Q: The target is the anaerobic ribonucleoside-triphosphate reductase-activating protein from Brachyspira.

Target sequence: MRLAHINNNSSIYGFGNSFAIWMQGCSLKCKGCWNKSMHDFEGGFYIKTEDLIIQIKESIEKNNIKCVTILGGEPLEQLDELLELMKLIKKLDIGIILYTGYEKEEIISSGKTAIFDYADLLISGRYIEERRNINNHLFGSDNQVMDFLTDRYKNENIINGAYVEIDIDESGKINMYGYPDDFFDIIK

Starting minibinder: MEREEIERLLIKFREFLERLEEEGVIEIKEYNMSLPSLTGRARAVLPNGDFENFIDKFIEFLRRVDQ

The predicted pose of the binder on its target:
Amino acid sequence: MRLAHINNNSSIYGFGNSFAIWMQGCSLKCKGCWNKSMHDFEGGFYIKTEDLIIQIKESIEKNNIKCVTILGGEPLEQLDELLELMKLIKKLDIGIILYTGYEKEEIISSGKTAIFDYADLLISGRYIEERRNINNHLFGSDNQVMDFLTDRYKNENIINGAYVEIDIDESGKINMYGYPDDFFDIIK
Amino acid sequence: MEREEIERLLIKFREFLERLEEEGVIEIKEYNMSLPSLTGRARAVLPNGDFENFIDKFIEFLRRVDQ
Repeated sequence: MRLAHINNNSSIYGFGNSFAIWMQGCSLKCKGCWNKSMHDFEGGFYIKTEDLIIQIKESIEKNNIKCVTILGGEPLEQLDELLELMKLIKKLDIGIILYTGYEKEEIISSGKTAIFDYADLLISGRYIEERRNINNHLFGSDNQVMDFLTDRYKNENIINGAYVEIDIDESGKINMYGYPDDFFDIIK
Repeated sequence: MEREEIERLLIKFREFLERLEEEGVIEIKEYNMSLPSLTGRARAVLPNGDFENFIDKFIEFLRRVDQ
């Protein structure tokens, strides 16, 4: 599958520690999209699903992650690989939070409903710049909809507030997360 | 980057965060720095929700570090 970025331990993309995955490629062309570098279907890097699962398992042990959060460009543009990944994650007894720019009605009408069998929380809807949201840490704009597809997250509290997370790794790369767009590999 | 450059980056990053907290731009919730591992991580809240002001200051920080 083709990815733009991995954060193997984030505290802002879920309910607790999360393994966050940004999938590469998007055709939706939302105005004011914060992830424009993720639109190119030939951008990012390739990883085998099995190698990604190894990284997830390692982070479960090292960082006590409680979910995998899948966002990026548009995860549904790589539907077969997405479904393969979610099926394998489901075996790990952790949560799955899935973002999509498609509305739930569009997912249903296009026959892509298999994702509903694997995700615990679906966050759907296009980013709309004029409706930018800072009151829910999981939304970019207030038109987006949360669907609790299982009981896993139904009783979790929505965190109010504008959070940012910044990391600097041993190579000197700076990443910033939590503003509606993420700034990866900023130094170079 | 060379080890000494990364160490200076980490120190400047700490100073940047402390300055922004003193100015009320952020409230630091978690901060970890390891010079042996050459790593740093921070989680903060924007008490006024002013992402544009924070981003402007962060971009300015990045420009100074890049020089």

A: Every structure and binding outcome here is computed, not measured.

Q: In the binder's second strand, Leu38 packs against target Glu170, and the two share a backbone hydrogen bond. Ala42 pairs likewise with target Ile166. L38M with A42V: keep or toss?

A: Either. Predicted binding is about the same, so the start remains the running best. Met38 loses its bond while Val42 adds packing on Ile166, and the two may offset.

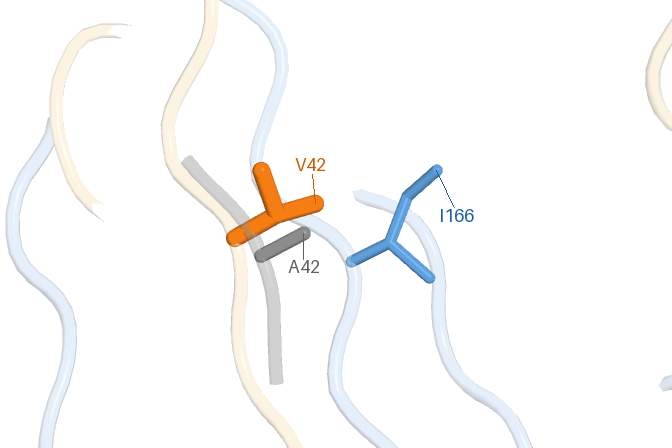
A42V beside target Ile166, with the old side chain gray, the new one orange and target residues blue. Throughout, dashed lines are the polar contacts of just the one model drawn; the text goes by what most predictions agree on, which may be fewer bonds.

Q: Binder Leu9, in the first helix, rests on target Ile168, Gly172 and Ile174. Does L9Y with A42I improve, impair or maintain binding?

A: It likely impairs it. No reliable bound arrangement emerges, so crowding by the larger side chains is only a guess.

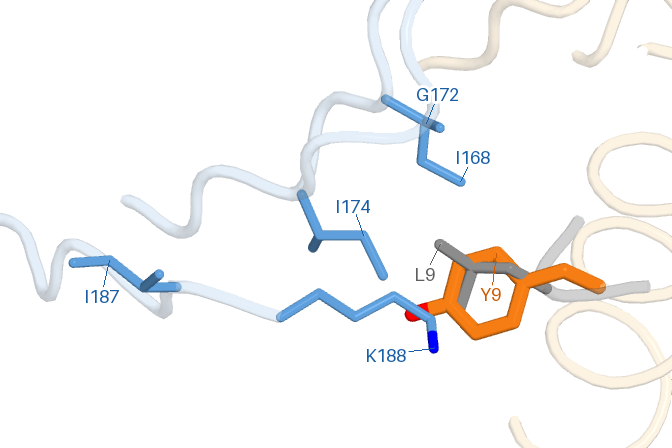
L9Y near target Ile168, Gly172 and Ile174.

Q: Binder Thr39, in the strand, touches target Asp169 and Glu170, while Asp66, in the second helix, has no steady partner. Tighter or looser after T39F and D66N?

A: Much looser, by prediction, with no dependable placement. An aromatic ring may suit those acidic neighbors poorly, though neither substitution is isolated.

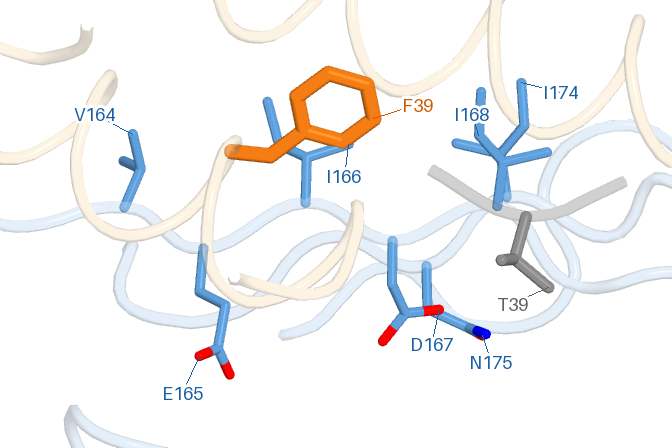
T39F, laid onto the earlier design's pose, near target Ile166, Asp167 and Ile168.

Q: Binder Arg43, further along the strand, hydrogen-bonds to target Ser11 and lies against Ile12 and Tyr163. Should R43V with T39K be avoided?

A: No, it boosts predicted binding and becomes the running best. Val43 packs on target Tyr163 and Glu165, and binder Glu30 now bonds to Ser11. Lys39 only grazes target Ile168 and Glu170. Valine's preference for strands and lysine's charge near an acidic turn could both help.

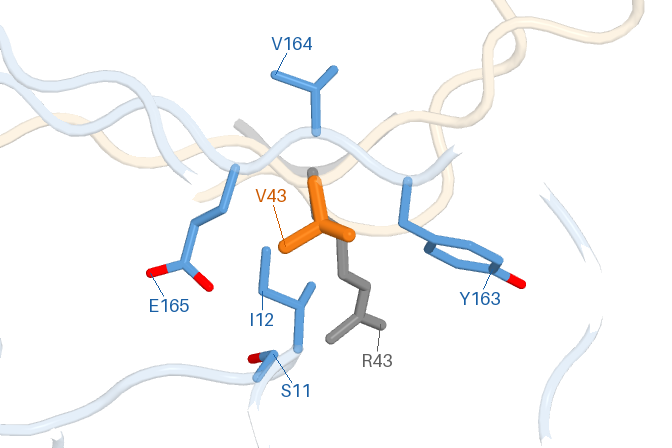
R43V among target Ser11, Ile12, Tyr163 and Glu165.

Q: Binder Gly40 pairs its backbone with target Ile168. Would G40K with A42F strengthen the grip?

A: No, modelled binding stays roughly where it was, and neither is carried forward. Both backbone pairings survive, Phe42 reaches Ile168, and binder Lys39 bonds to target Asn7, Asn8 and Asn9. Lost binder links to target Ser11 and Glu165 may cancel those gains.

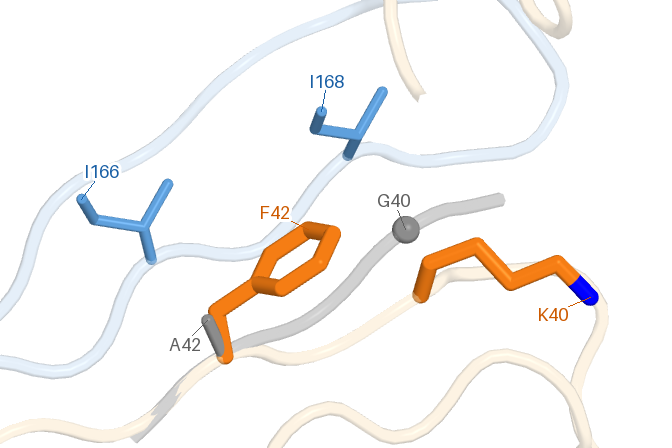
A42F and G40K beside target Ile166 and Ile168.

Q: Binder Arg41, mid-strand, bonds to target Ser11 and forms a salt bridge with Glu165. Leu62, in the second helix, skims target Ile174 and Ile186. R41K with L62I: keep or toss?

A: Keep; predicted binding improves, making this the running best. Lys41 holds Ser11, bonds to the backbone of target Asn9 and packs on Glu165. Ile62 settles against target Ile186 and Ile187. Either the polar fit or the added hydrophobic packing could be responsible.

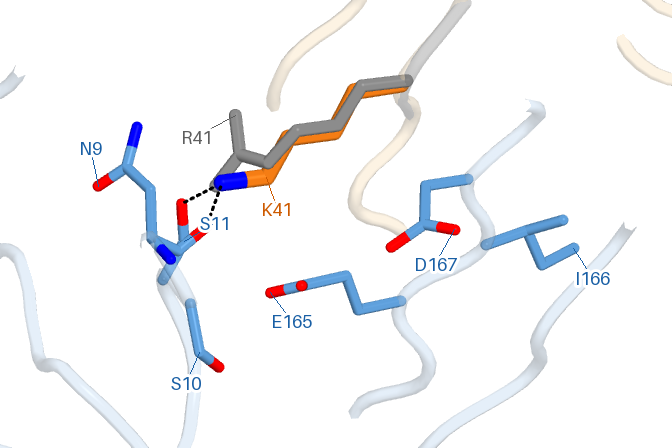
R41K near target Asn9, Ser11 and Glu165.

Q: Just past the strand, binder Leu46 bonds to the backbone of target Ala162 and packs on Val164. What is the estimate for L46D with A42F?

A: It likely impairs binding. Phe42 keeps its backbone pairing, but Asp46 loses both interactions and hardly meets Ala162. Since A42F also appears in a neutral candidate, the carboxylate beside a hydrophobic surface is the likelier cause.

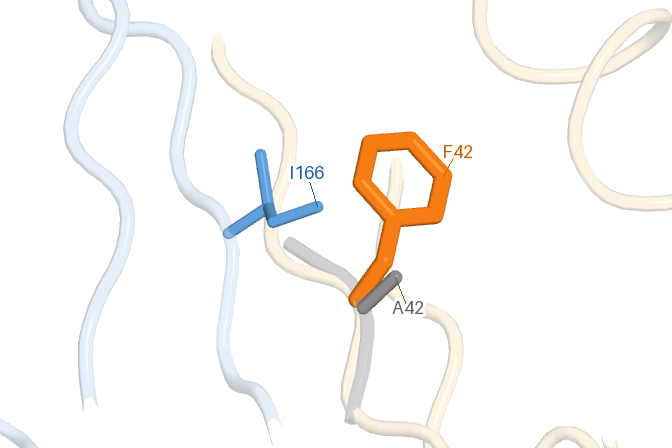
A42F beside target Ile166.

Q: Binder Met1 touches target Gly172, and Ala44, in the strand, pairs with the backbone of target Val164. Tighter or looser after M1I and A44E?

A: Far looser in the prediction, which finds no convincing complex. Glu44 plausibly pushes a charge toward nonpolar Val164 and Ile166, although M1I may contribute.

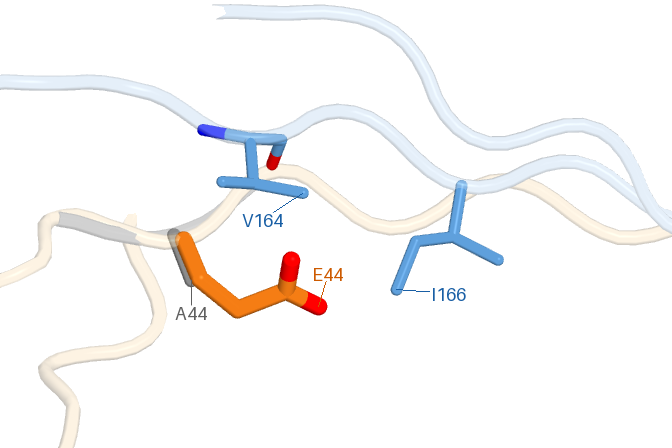
A44E near target Val164 and Ile166.

Q: Binder Leu10, in the first helix, packs on target Ile168. Should L10D with A44S be avoided?

A: Yes, predicted binding drops sharply. Ser44 retains the backbone pairing, but Asp10 scarcely reaches Ile168, and binder Leu38 loses its bond to target Glu170. Both substitutions add polarity to what appears to be a hydrophobic face.

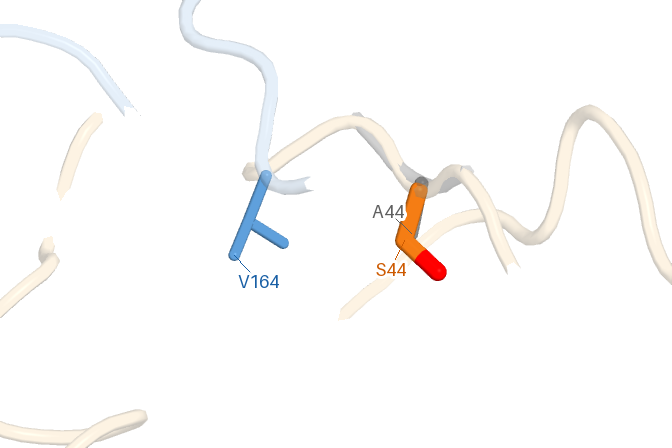
A44S beside target Val164.

Q: Binder Phe51, in the second helix, nestles among target Ala162, Val164, Tyr179 and Pro180. Would F51P with A42R strengthen the grip?

A: No, it is expected to weaken it greatly, and no trustworthy pose results. Proline removes the ring and may distort the helix, while arginine brings charge close to target Ile166.

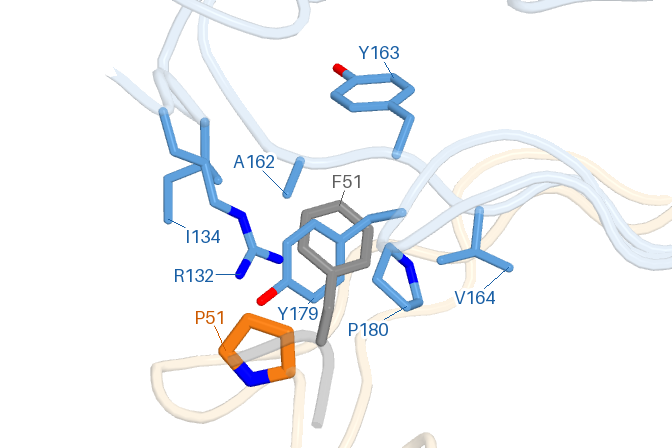
F51P near target Ala162, Val164, Tyr179 and Pro180.

Q: Binder Gly49, in the loop, brushes target Ile134 and Ala162. Ile55, in the second helix, packs on target Met176 and Phe183. G49V with I55R: keep or toss?

A: Either. Predicted binding is essentially unaffected, so the running best stands. Val49 packs on Ile134 and Ala162, perhaps making up for Arg55 keeping Phe183 but losing Met176.

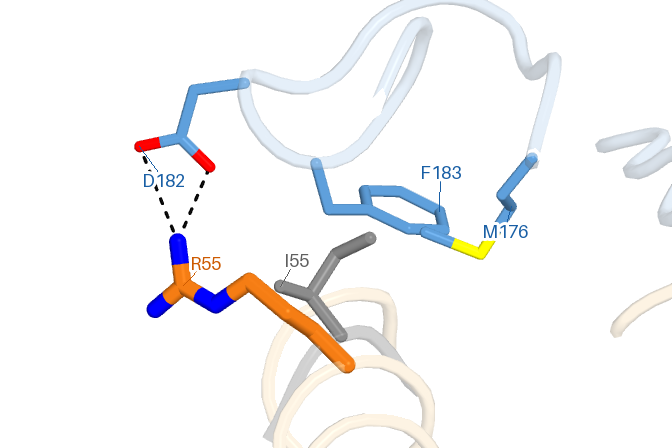
I55R near target Met176 and Phe183.

Q: Take binder Leu38, paired with target Glu170, and that lightly touching Gly49. Does L38I with G49N improve, impair or maintain binding?

A: It likely impairs it. Asn49 packs on target Ile134 and bonds to Asn135 and the Ala162 backbone. Ile38 still touches Glu170 but loses the backbone bond, which may outweigh those additions.

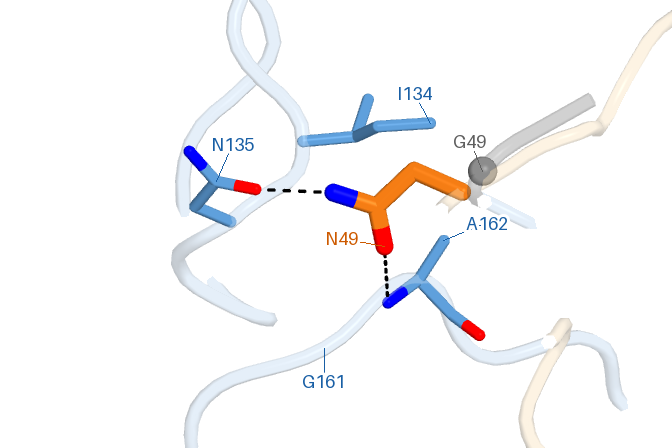
G49N among target Ile134, Asn135 and Ala162.

Q: Tighter or looser after A42T, at the backbone pairing with target Ile166, and G49M, near target Ile134 and Ala162?

A: Much looser, as computed, with no credible docking to inspect. The cause is unclear, especially as valine is tolerated at each position in other candidates.

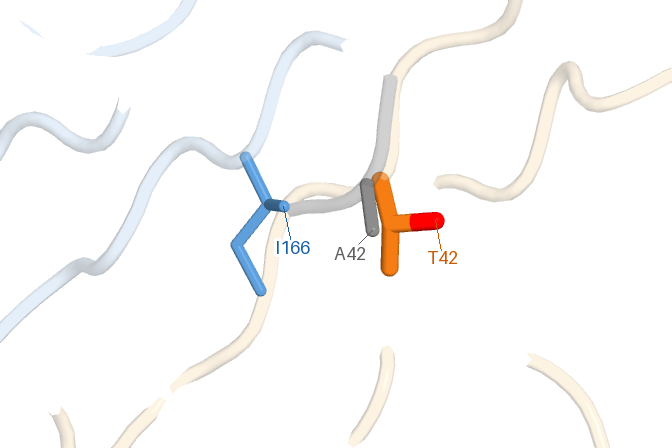
A42T beside target Ile166.

Q: Binder Ile6, in the first helix, touches target Ser171 and Gly172, and Val45, in the strand, lies on target Tyr163. Should I6V with V45R be avoided?

A: Not necessarily; it is predicted to be neutral, and the running best is unchanged. Val6 contacts target Glu170 and Gly172, and Arg45 still lies on Tyr163, probably through the nonpolar part of its side chain.

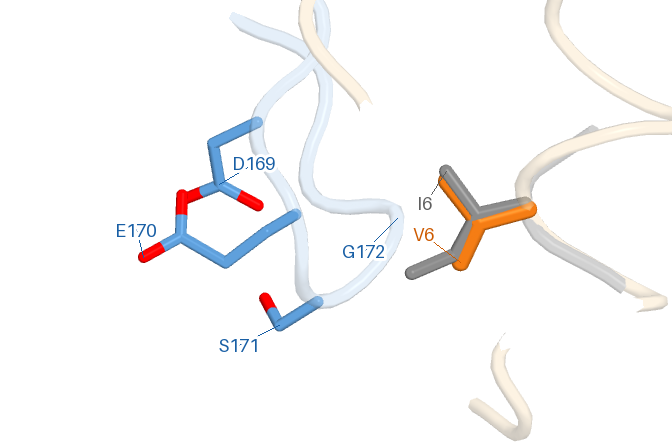
I6V near target Glu170, Ser171 and Gly172.

Q: Binder Gly40 and Ala44 hold target Ile168 and Val164 through backbone bonds alone. Would G40A with A44M strengthen the grip?

A: Yes, it strengthens predicted binding and becomes the running best. Both pairings persist, and Met44 adds packing on target Val164 and Ile166. Methionine may fill hydrophobic space and alanine may steady the strand, but their shares cannot be separated.

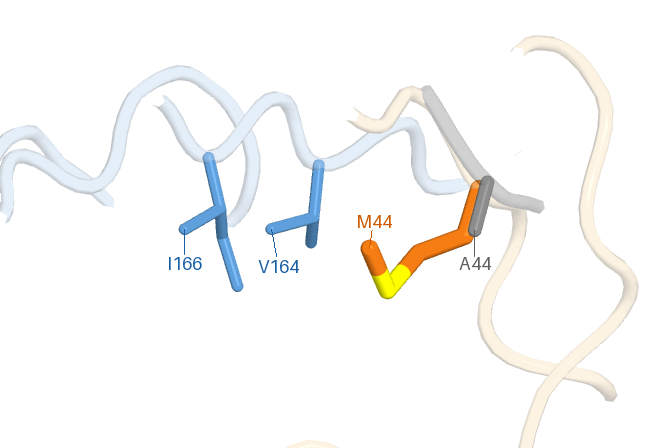
A44M beside target Val164 and Ile166.

Q: Binder Phe13, in the first helix, packs on target Ile166 and Ile168. Lys41 bonds to target Asn9 and Ser11 and touches Glu165. F13L with K41R: keep or toss?

A: Toss; predicted binding worsens. Arg41 preserves lysine's partners, whereas Leu13 keeps Ile168 but loses Ile166. That points tentatively to the missing ring, though arginine may also fit less well.

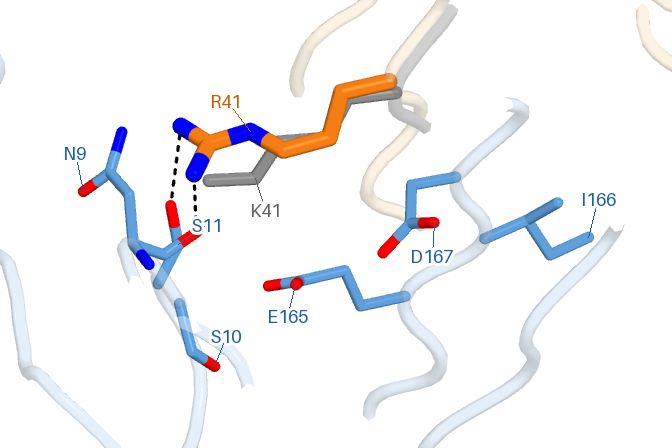
K41R near target Asn9, Ser11 and Glu165.

Q: Which design is best overall?

A: The one carrying T39K, G40A, R41K, R43V, A44M and L62I. It is predicted to bind far better than the start, with a confidently modelled interface.

Final sequence: MEREEIERLLIKFREFLERLEEEGVIEIKEYNMSLPSLKAKAVMVLPNGDFENFIDKFIEFIRRVDQ

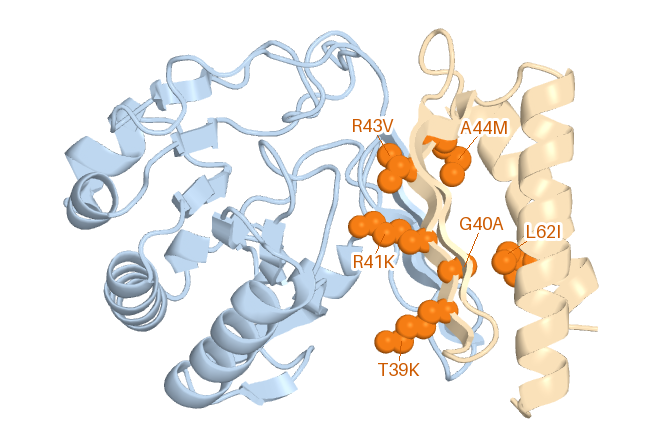
The final complex, target pale blue and binder pale orange, with side chains that differ from the start as orange spheres.

Q: What does this target want from a binder?

A: The predictions favor a strand laid alongside the target's own, with binder residues 38, 40, 42, 44 and 46 forming backbone bonds to target Glu170, Ile168, Ile166, Val164 and Ala162.

Around that pairing, they favor hydrophobic cover. Binder Leu9, Leu10 and Phe13 shield target Ile168, while Met44 and Leu46 meet Val164. Binder Phe51, Phe54 and Phe58 gather around target Met176, with Phe51 also reaching Trp34, Tyr179 and Phe183. Alanine suffices at binder positions 40 and 42.

On the strand's other face, binder Val43 and Val45 suit target Tyr163, and charge is welcome nearby. Binder Lys39 forms a salt bridge with target Glu170, and Lys41 bonds to target Asn9 and Ser11, with binder Glu30 also holding Ser11.

Because substitutions come in pairs, the warnings are inferences. The predictions disfavor acidic residues at binder positions 10, 44 and 46, aromatic rings at 9 and 39, and losing the rings at 13 and 51. Replacing Ala42 brings no predicted gain in any candidate, and new side-chain contacts seem a poor trade for a lost backbone bond.